# Editing a helical minibinder against a LOG family protein

This site on a LOG family protein from Candidatus Onthousia posed a problem of mixed chemistry. Its largely helical surface placed exposed methionine and leucine side chains near arginines and a spread of carboxylates. A binder had to cover the greasy groups while finding partners for the charged ones, since taking water away from an unpaired charge is costly.

Target sequence: MNVGIMCGSRDTASMESRLNNSRAVSEIADMGYTFVMGAGETGSMRDVKEILRENGNMLITVGNKFELDRTNADVKVEVSSTFERAERLYENSDVIIFLDGGTGTMSEFYSFLNNKIETNDDKTKLVLYNKEGYYNKVIDDLKRRYKEGLTDNTLKCFKEVKSPLELREHLEKVENKLNNVEERSKVR

Starting binder, 63 residues: DKKVRQNLRSIRKIFLEAMEKALKELKDDSPEVQKEVMEAYEQGMKETIADYLKEVEEEKKKQ

Co-folded model of the target and the binder:
């Protein structure tokens, strides 16, 4: 299973946010997944990649040539724009986890959310890591937009998890569903 | 190795949970004190992981 990780890249991020992100990934890094990330090597993007490299996980990175030349990954996907980056991250992931991050992380979340709705994509799973209410204001904003008739019910298009254990349990469920679909398609 | 990965998860869990608790206990301390304590935990975790991986590598050479 390919697991996308979207998180902040700033070295100036709070110790709490960086710790939250590292703790989330450390809980799932032993499950044998391939991880998909942007190519940046700063802030939580570096912290998370260190965990994945130490565990020996397959790592796919997406970025421009400058970033890719400065990262160590098993697969490097070169892109020339932020839109192409988002598309490659989305298409290479079975499930995408949104950790603590800045405007780039939120841009990806809304882009992928909107793409799921517009294309009626029920295969790519989105997970919002809402530990200690980090994403409460985002969820409340989506609820308001839906109540005002400005969006579809976007809350059905992602899973909210609130702890490292809930994240691990949810990924086990997603993986099991993928395996069951593959087993059904192997009939005769 | 699946066992190695599970052991690394266990090591990180111990240190990361301790760091979360320490950060909450240090909430009223200066940012400099908080950073110093977190860096000490992080260094201890890295050293423990490095020692463990060295042991794993030495055991493989004995085989």
């Amino acid at each position: 299973m390919n697991v996308g990780i979207m998180c902040g890249s700033r070295d100036t991020a709070s110790m709490e946010s960086r710790l939250n992100n590292s703790r989330a990934v450390s809980e799932i890094a032993d499950m044998g997944y391939t991880f998909v990330m942007g190519a940046g090597e700063t802030g939580s993007m570096r912290d998370v990649k260190e965990i994945l490299r130490e565990n020996g996980n397959m790592l796919i990175t997406v970025g421009n040539k400058f970033e890719l030349d400065r990262t160590n990954a098993d697969v490097k996907v070169e892109v020339s724009s932020t839109f192409e980056r988002a598309e490659r991250l989305y298409e290479n992931s079975d499930v995408i986890i949104f950790l603590d991050g800045g405007t780039g992380t939120m841009s990806e979340f809304y882009s992928f959310l909107n793409n799921k709705i517009e294309t009626n994509d029920d295969k790519t799973k989105l997970v919002l890591y809402n530990k200690e209410g980090y994403y409460n204001k985002v969820i409340d904003d989506l609820k308001r937009r839906y109540k005002e008739g400005l969006t579809d019910n976007t809350l059905k298009c992602f899973k909210e998890v609130k702890s490292p254990l809930e994240l691990r349990e949810h990924l086990e469920k997603v993986e099991n569903k993928l395996n069951n679909v593959e087993e059904r398609s192997k009939v005769r | 190795d699946k066992k190695v990965r599970q052991n690394l998860r266990s090591i990180r869990k111990i240190f990361l949970e301790a760091m979360e608790k320490a950060l909450k206990e240090l909430k009223d301390d200066s940012p400099e004190v908080q950073k110093e304590v977190m860096e000490a935990y992080e260094q201890g975790m890295k050293e423990t992981i490095a020692d463990y991986l060295k042991e794993v590598e030495e055991e493989k050479k004995k085989q």

The structures were modelled, and every effect on binding was judged from a prediction of the interface, with nothing measured.

In the starting model, the binder's first helix made most of the contacts. Its Arg9 and Arg12 paired with target Glu27 and Glu54, respectively, while its Leu16, Met19 and Leu23 covered the area around target Leu19 and Met15. A script chose the edits, and each mutant was built from the running best and compared with it.

## R9T

R9T, in the first helix, scored below the starting design. Binder Arg9 had lain against target Glu27, Asp30 and Arg168, forming both a salt bridge and a backbone hydrogen bond with Glu27. Threonine kept only Asp30 from that set and added a hydrogen bond to target Asn55, while binder Lys13 took up a salt bridge with Glu27. These replacements apparently did not make up for arginine's reach and charge, and Arg9 stayed.

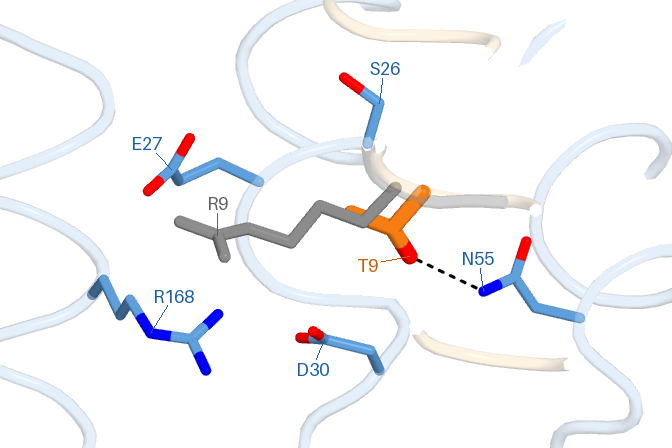
R9T near target Glu27, Asp30, Asn55 and Arg168, with the old side chain in gray, the new one in orange and target residues in blue. Dashes in these pictures mark polar contacts in a single prediction; the discussion ignores those that don't recur across predictions.

## P31F

P31F, in the second helix, was predicted to stabilize the complex. The proline had made no lasting contact with the target, whereas phenylalanine rested against target Met15. An aromatic ring suits methionine's flexible, polarizable side chain, so added nonpolar burial was a plausible cause, although removing proline could also have affected the helix. This mutant became the running best.

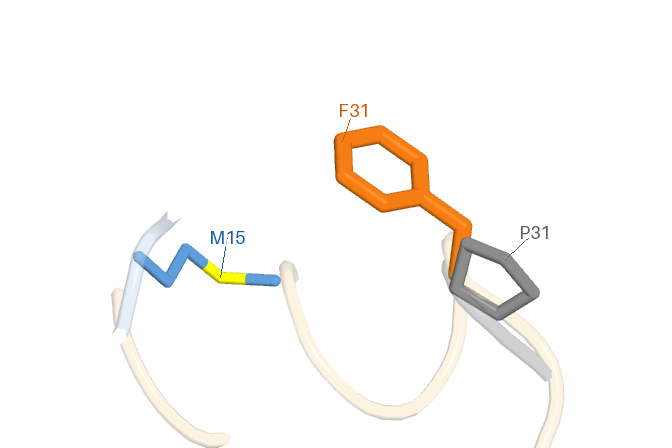
P31F beside target Met15.

## R9K

With R9K, the design ranked far lower than the running best. Binder Arg9 had been bridging to target Glu27 and Asp30, and the lysine mutant could not be placed reliably on the target. Positive charge alone therefore seemed insufficient, perhaps because arginine's broad guanidinium group spans neighboring carboxylates better than a single ammonium. The contacts did not explain why lysine was penalized more heavily than threonine had been.

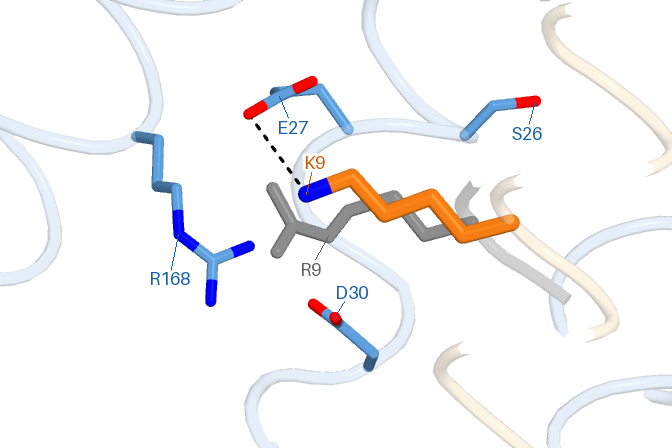
R9K with target Ser26, Glu27, Asp30 and Arg168.

## L8M and R9K

Combining L8M with R9K was predicted to diminish binding sharply. Binder Leu8 had touched target Glu54 and Asn55, next to the Arg9 salt bridges, but the mutant's position was too uncertain to assign new contacts. Methionine evidently did not rescue R9K, and its own effect remained unknown. Neither edit was kept.

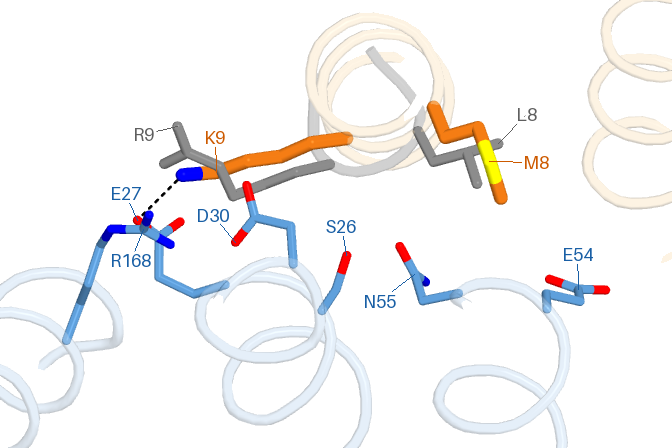
L8M and R9K among target Glu27, Asp30, Glu54, Asn55 and Arg168.

## K24A

The K24A mutant scored below the running best. Lys24, late in the binder's first helix, had formed a salt bridge with target Glu132. Alanine had neither the length nor the charge to replace it and found no steady partner. Loss of that ion pair was the simplest explanation, and the lysine was retained.

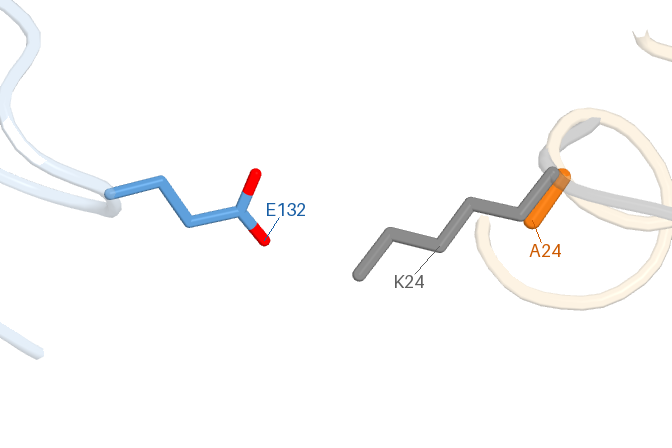
K24A and target Glu132.

## L8F and F31H

Together, L8F and F31H were predicted to destabilize the complex severely. Binder Leu8 had sat against target Glu54 and Asn55, and binder Phe31 against target Met15. No dependable arrangement emerged for the mutant. A rigid ring may have fitted poorly at position 8, or the more polar histidine may have suited methionine less well, but the two effects could not be separated. Both edits were dropped.

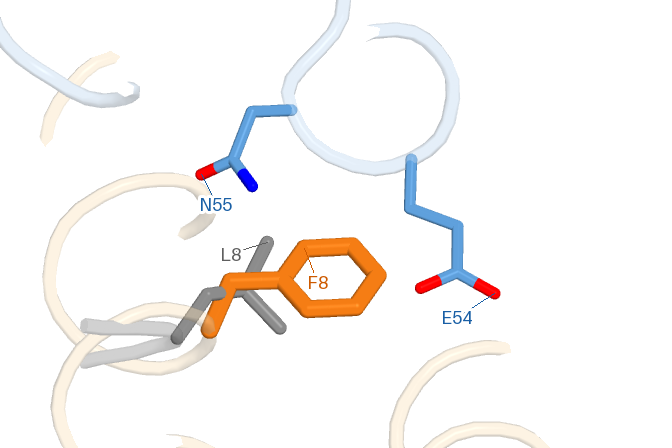
L8F beside target Glu54 and Asn55.

## R9W, R12D and E17I

The mutant carrying R9W, R12D and E17I ranked far lower and was discarded. All of these first-helix positions had carried salt bridges: Arg9 to target Glu27 and Asp30, Arg12 to target Glu54, and Glu17 to target Arg23. Tryptophan and isoleucine removed charges, and aspartate would have put an acid opposite an acid. Lost charge complementarity was a likely cause, though the modelled placement was too doubtful to confirm it.

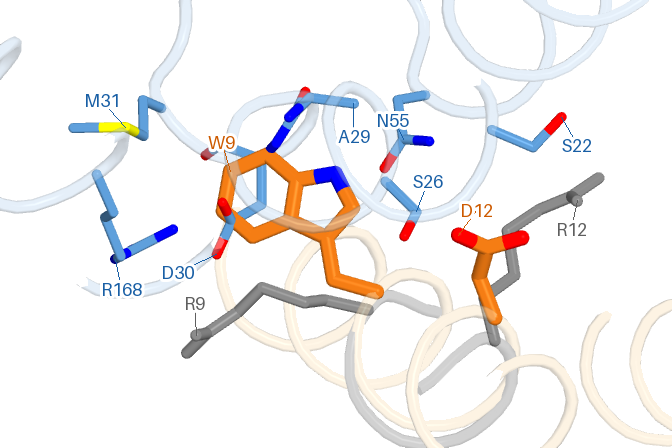
R9W and R12D laid onto the earlier design's pose, near target Ser26, Asp30, Asn55 and Arg168.

## R9K and E17D

R9K paired with E17D scored far below the running best. Binder Lys9 still formed salt bridges with target Glu27 and Asp30, and binder Asp17 kept the one to target Arg23. However, the new side chains no longer fitted closely against Asp30 and Arg23, and binder Arg5, Leu8 and Arg12 each lost some contact. The result resembled R9K alone, suggesting that shape mattered even when the charges stayed paired. The pair was not carried forward.

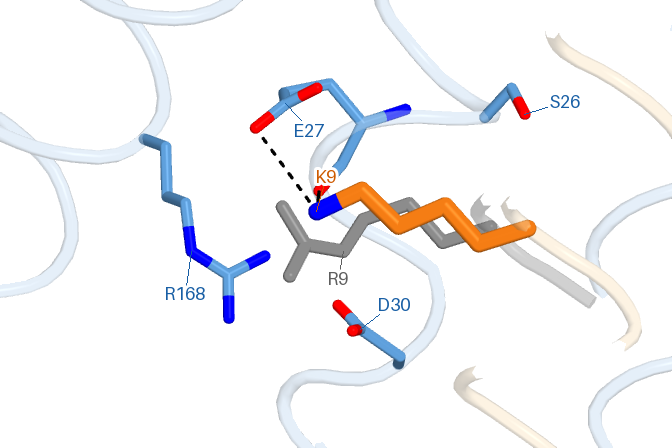
R9K facing target Ser26, Glu27, Asp30 and Arg168.

## R5L, V37A and V56A

R5L, V37A and V56A were jointly predicted to diminish binding. Near the start of the first helix, leucine preserved Arg5's contacts with target Asp30 and Asn55 but could not donate its hydrogen bond to the Asp30 backbone. Binder positions 37 and 56 did not engage the target steadily before or after, so any cost there was probably indirect, perhaps through the binder's own packing. No single edit could be blamed, and the running best stood.

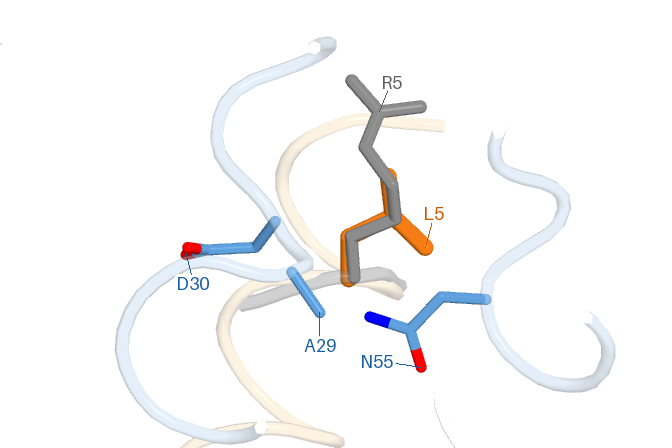
R5L near target Ala29, Asp30 and Asn55.

## R12I, E17Q and F31G

After R12I, E17Q and F31G, the design ranked much lower. Binder Arg12 had lain along target Ser26 and Ile51 while pairing with Glu54, binder Glu17 had paired with target Arg23, and binder Phe31 had covered target Met15. The mutant had no trustworthy binding geometry. Neutralizing the charges, removing the ring or loosening the helix with glycine could each have contributed, and none of the edits was kept.

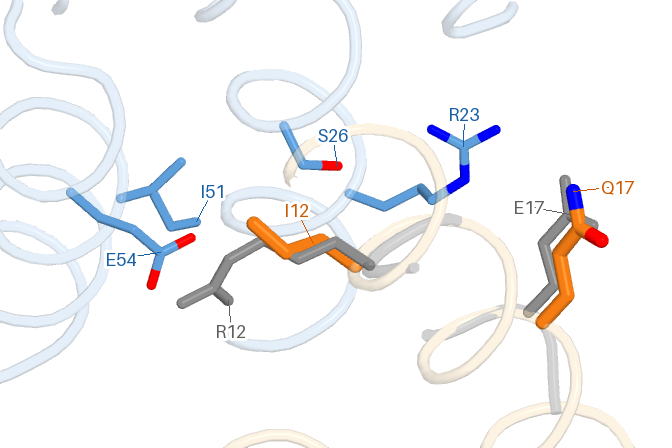
R12I and E17Q laid onto the earlier design's pose, with target Arg23, Ser26, Ile51 and Glu54.

## K13E, K24E and I49N

The combination of K13E, K24E and I49N scored below the running best and was set aside. Locally, binder Glu13 looked favorable: it replaced a like-charge encounter with target Arg23 by a salt bridge and hydrogen-bonded to target Ser26. But binder Glu24 lost the link to target Glu132, binder Asn49 only grazed target Glu54 where isoleucine had rested, and binder Arg9 lost its salt bridge to target Glu27. These losses presumably outweighed the gains, consistent with the cost of K24A.

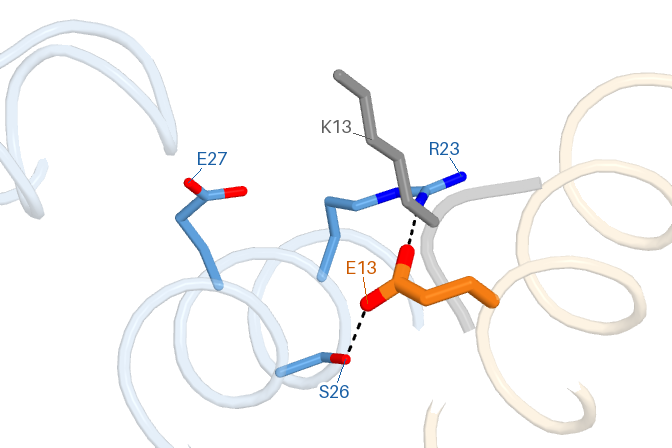
K13E with target Arg23, Ser26 and Glu27.

## R5L and L16F

R5L with L16F was predicted to boost binding. In the middle of the first helix, Leu16 had contacted target Ser22 and Arg23, and the larger phenylalanine extended that coverage to target Leu19 and Ser26. Binder Leu5 again stayed against target Asp30 and Asn55 without the backbone hydrogen bond. Elsewhere, binder Arg12 gained a hydrogen bond to target Asn55, and binder Glu20 a salt bridge to target Arg23.

The ring's wider footprint was an appealing explanation, especially as R5L had appeared in a lower-ranking mutant, but neither edit was tested alone. Both joined P31F in the running best.

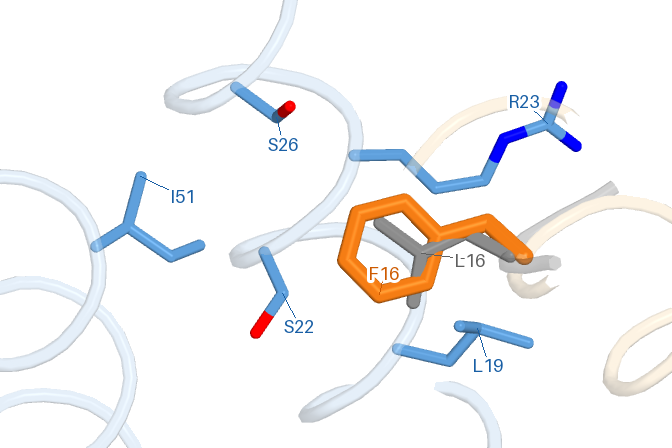
L16F among target Leu19, Ser22, Arg23, Ser26 and Ile51.

## Y52F

Y52F left the ranking essentially unchanged. Neither ring at this second-helix position made sustained contact with the target, so the tyrosine hydroxyl appeared to matter little to the interface. The running best kept Tyr52.

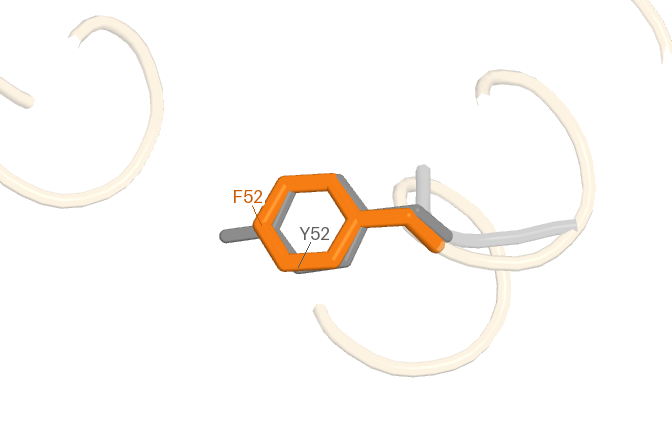
Y52F, with no target residue close enough to be drawn.

## E20F and F31E

E20F and F31E were predicted to destabilize the complex greatly. Binder Glu20 had formed salt bridges with target Arg23 and Lys131. Phenylalanine instead met target Leu19, Ser22 and Ile51, with the binder sitting in a different pose. Meanwhile, binder Glu31 gave up the ring's contacts with target Thr12 and Met15. The new hydrophobic contacts apparently did not repay what was lost, and both edits were rejected.

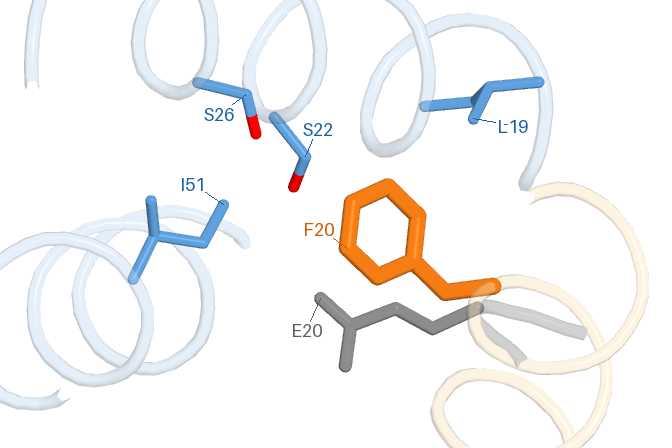
E20F with the old binder laid onto the new pose, near target Leu19, Ser22, Ser26 and Ile51.

## Q6N

Q6N ranked far lower than the running best. Binder Gln6 had only brushed target Asp30, yet shortening it by one methylene left the binder without a reliable placement. The contacts did not explain so large an effect. Asparagine's weaker helix propensity was one possibility, and glutamine stayed.

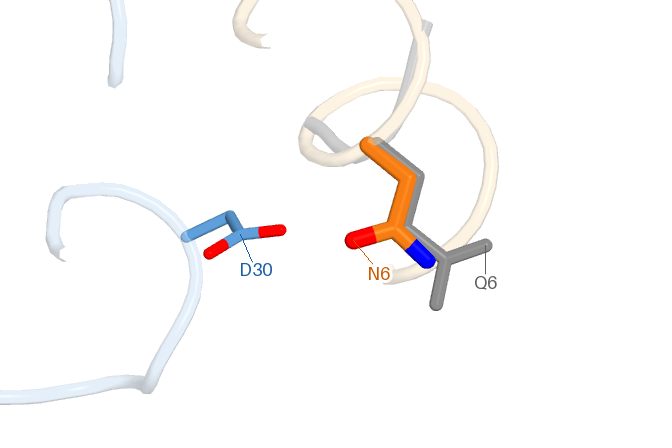
Q6N laid onto the earlier design's pose, beside target Asp30.

## L8F and R9F

The L8F and R9F mutant scored far below the running best and was dropped. Binder Leu8 by then made only glancing contact with target Glu54 and Asn55, but binder Arg9 still paired with target Glu27 and Asp30. The prediction settled on no convincing complex. Phenylalanine could not have supplied those salt bridges, which fitted the other losses at position 9, while the cost of L8F remained unresolved.

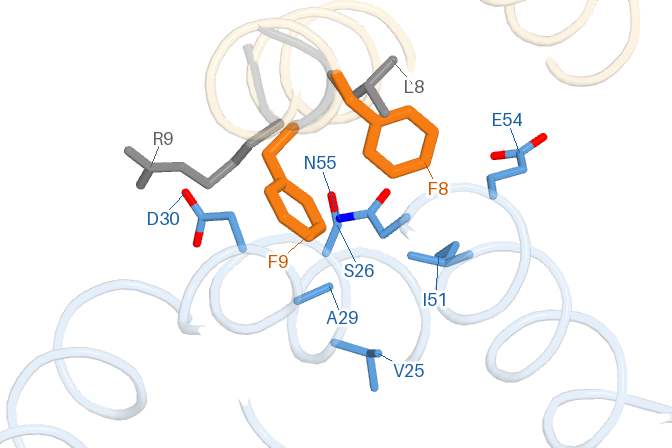
L8F and R9F laid onto the earlier design's pose, near target Ser26, Asp30, Ile51, Glu54 and Asn55.

## E17D, M19I and M38Y

E17D, M19I and M38Y together ranked higher than the running best. On the second helix, Met38 had reached only target Met15, whereas tyrosine also lay against target Arg18 and Leu19. Its ring is well suited to such a patch, since it can cover both aliphatic groups and the flat face of an arginine.

On the first helix, Ile19 maintained methionine's contact with target Leu19, and Asp17 formed a salt bridge with target Arg23, which Glu17 had been only skimming. Binder Leu23 lost some contact in the adjustment. Wider aromatic coverage and the restored ion pair could both have helped, but no edit was isolated. All three were carried forward.

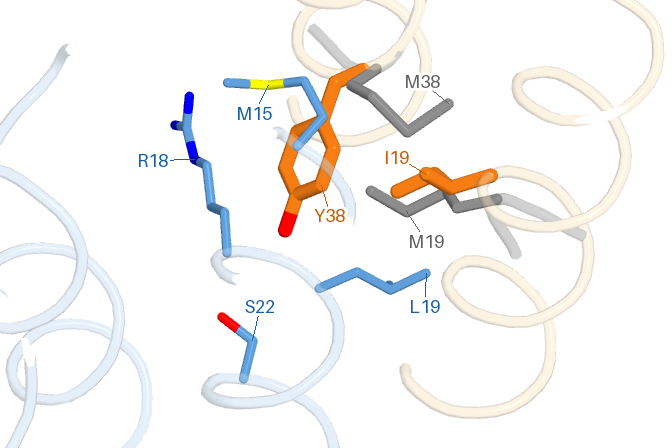
M38Y and M19I with target Met15, Arg18, Leu19 and Ser22.

## The resulting design and what the target favored

The best design overall carried R5L, L16F, E17D, M19I, P31F and M38Y. It scored far above the starting binder, and its interface was predicted with confidence.

Final sequence: DKKVLQNLRSIRKIFFDAIEKALKELKDDSFEVQKEVYEAYEQGMKETIADYLKEVEEEKKKQ

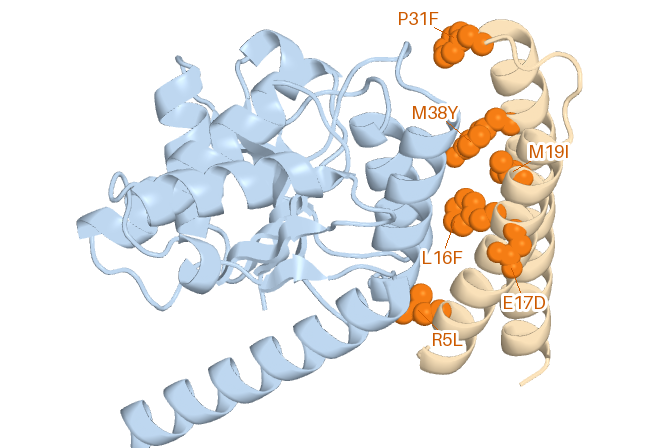
The whole final complex, with the target in pale blue, the binder in pale orange and the side chains that differ from the start as orange spheres.

At the acidic end of the site, the predictions favored arginine at binder position 9, spanning target Glu27 and Asp30. Every replacement ranked lower, including lysine. Binder Arg12 opposite target Glu54 and acids at binder positions 17 and 20 opposite target Arg23 extended the charge pattern, although these were only edited in combinations. In the final model, binder Glu39 and Glu42 also paired with target Arg18, and binder Lys46 with target Glu50, but those positions were never tested.

Around target Met15 and Leu19, the predictions favored broad nonpolar coverage, with aromatic rings at binder positions 16, 31 and 38 and aliphatic side chains at 19 and 23. Of those rings, only Phe31 was supported by a single-edit comparison.

The predictions argued against neutralizing or reversing the paired charges and against replacing binder Lys24, even though its salt bridge was not among the final contacts. Mutants that removed the ring at binder position 31 or placed one at 8, 9 or 20 ranked far lower, always alongside other edits. Conservative edits were no guarantee either: R9K and Q6N were each enough to diminish predicted binding sharply.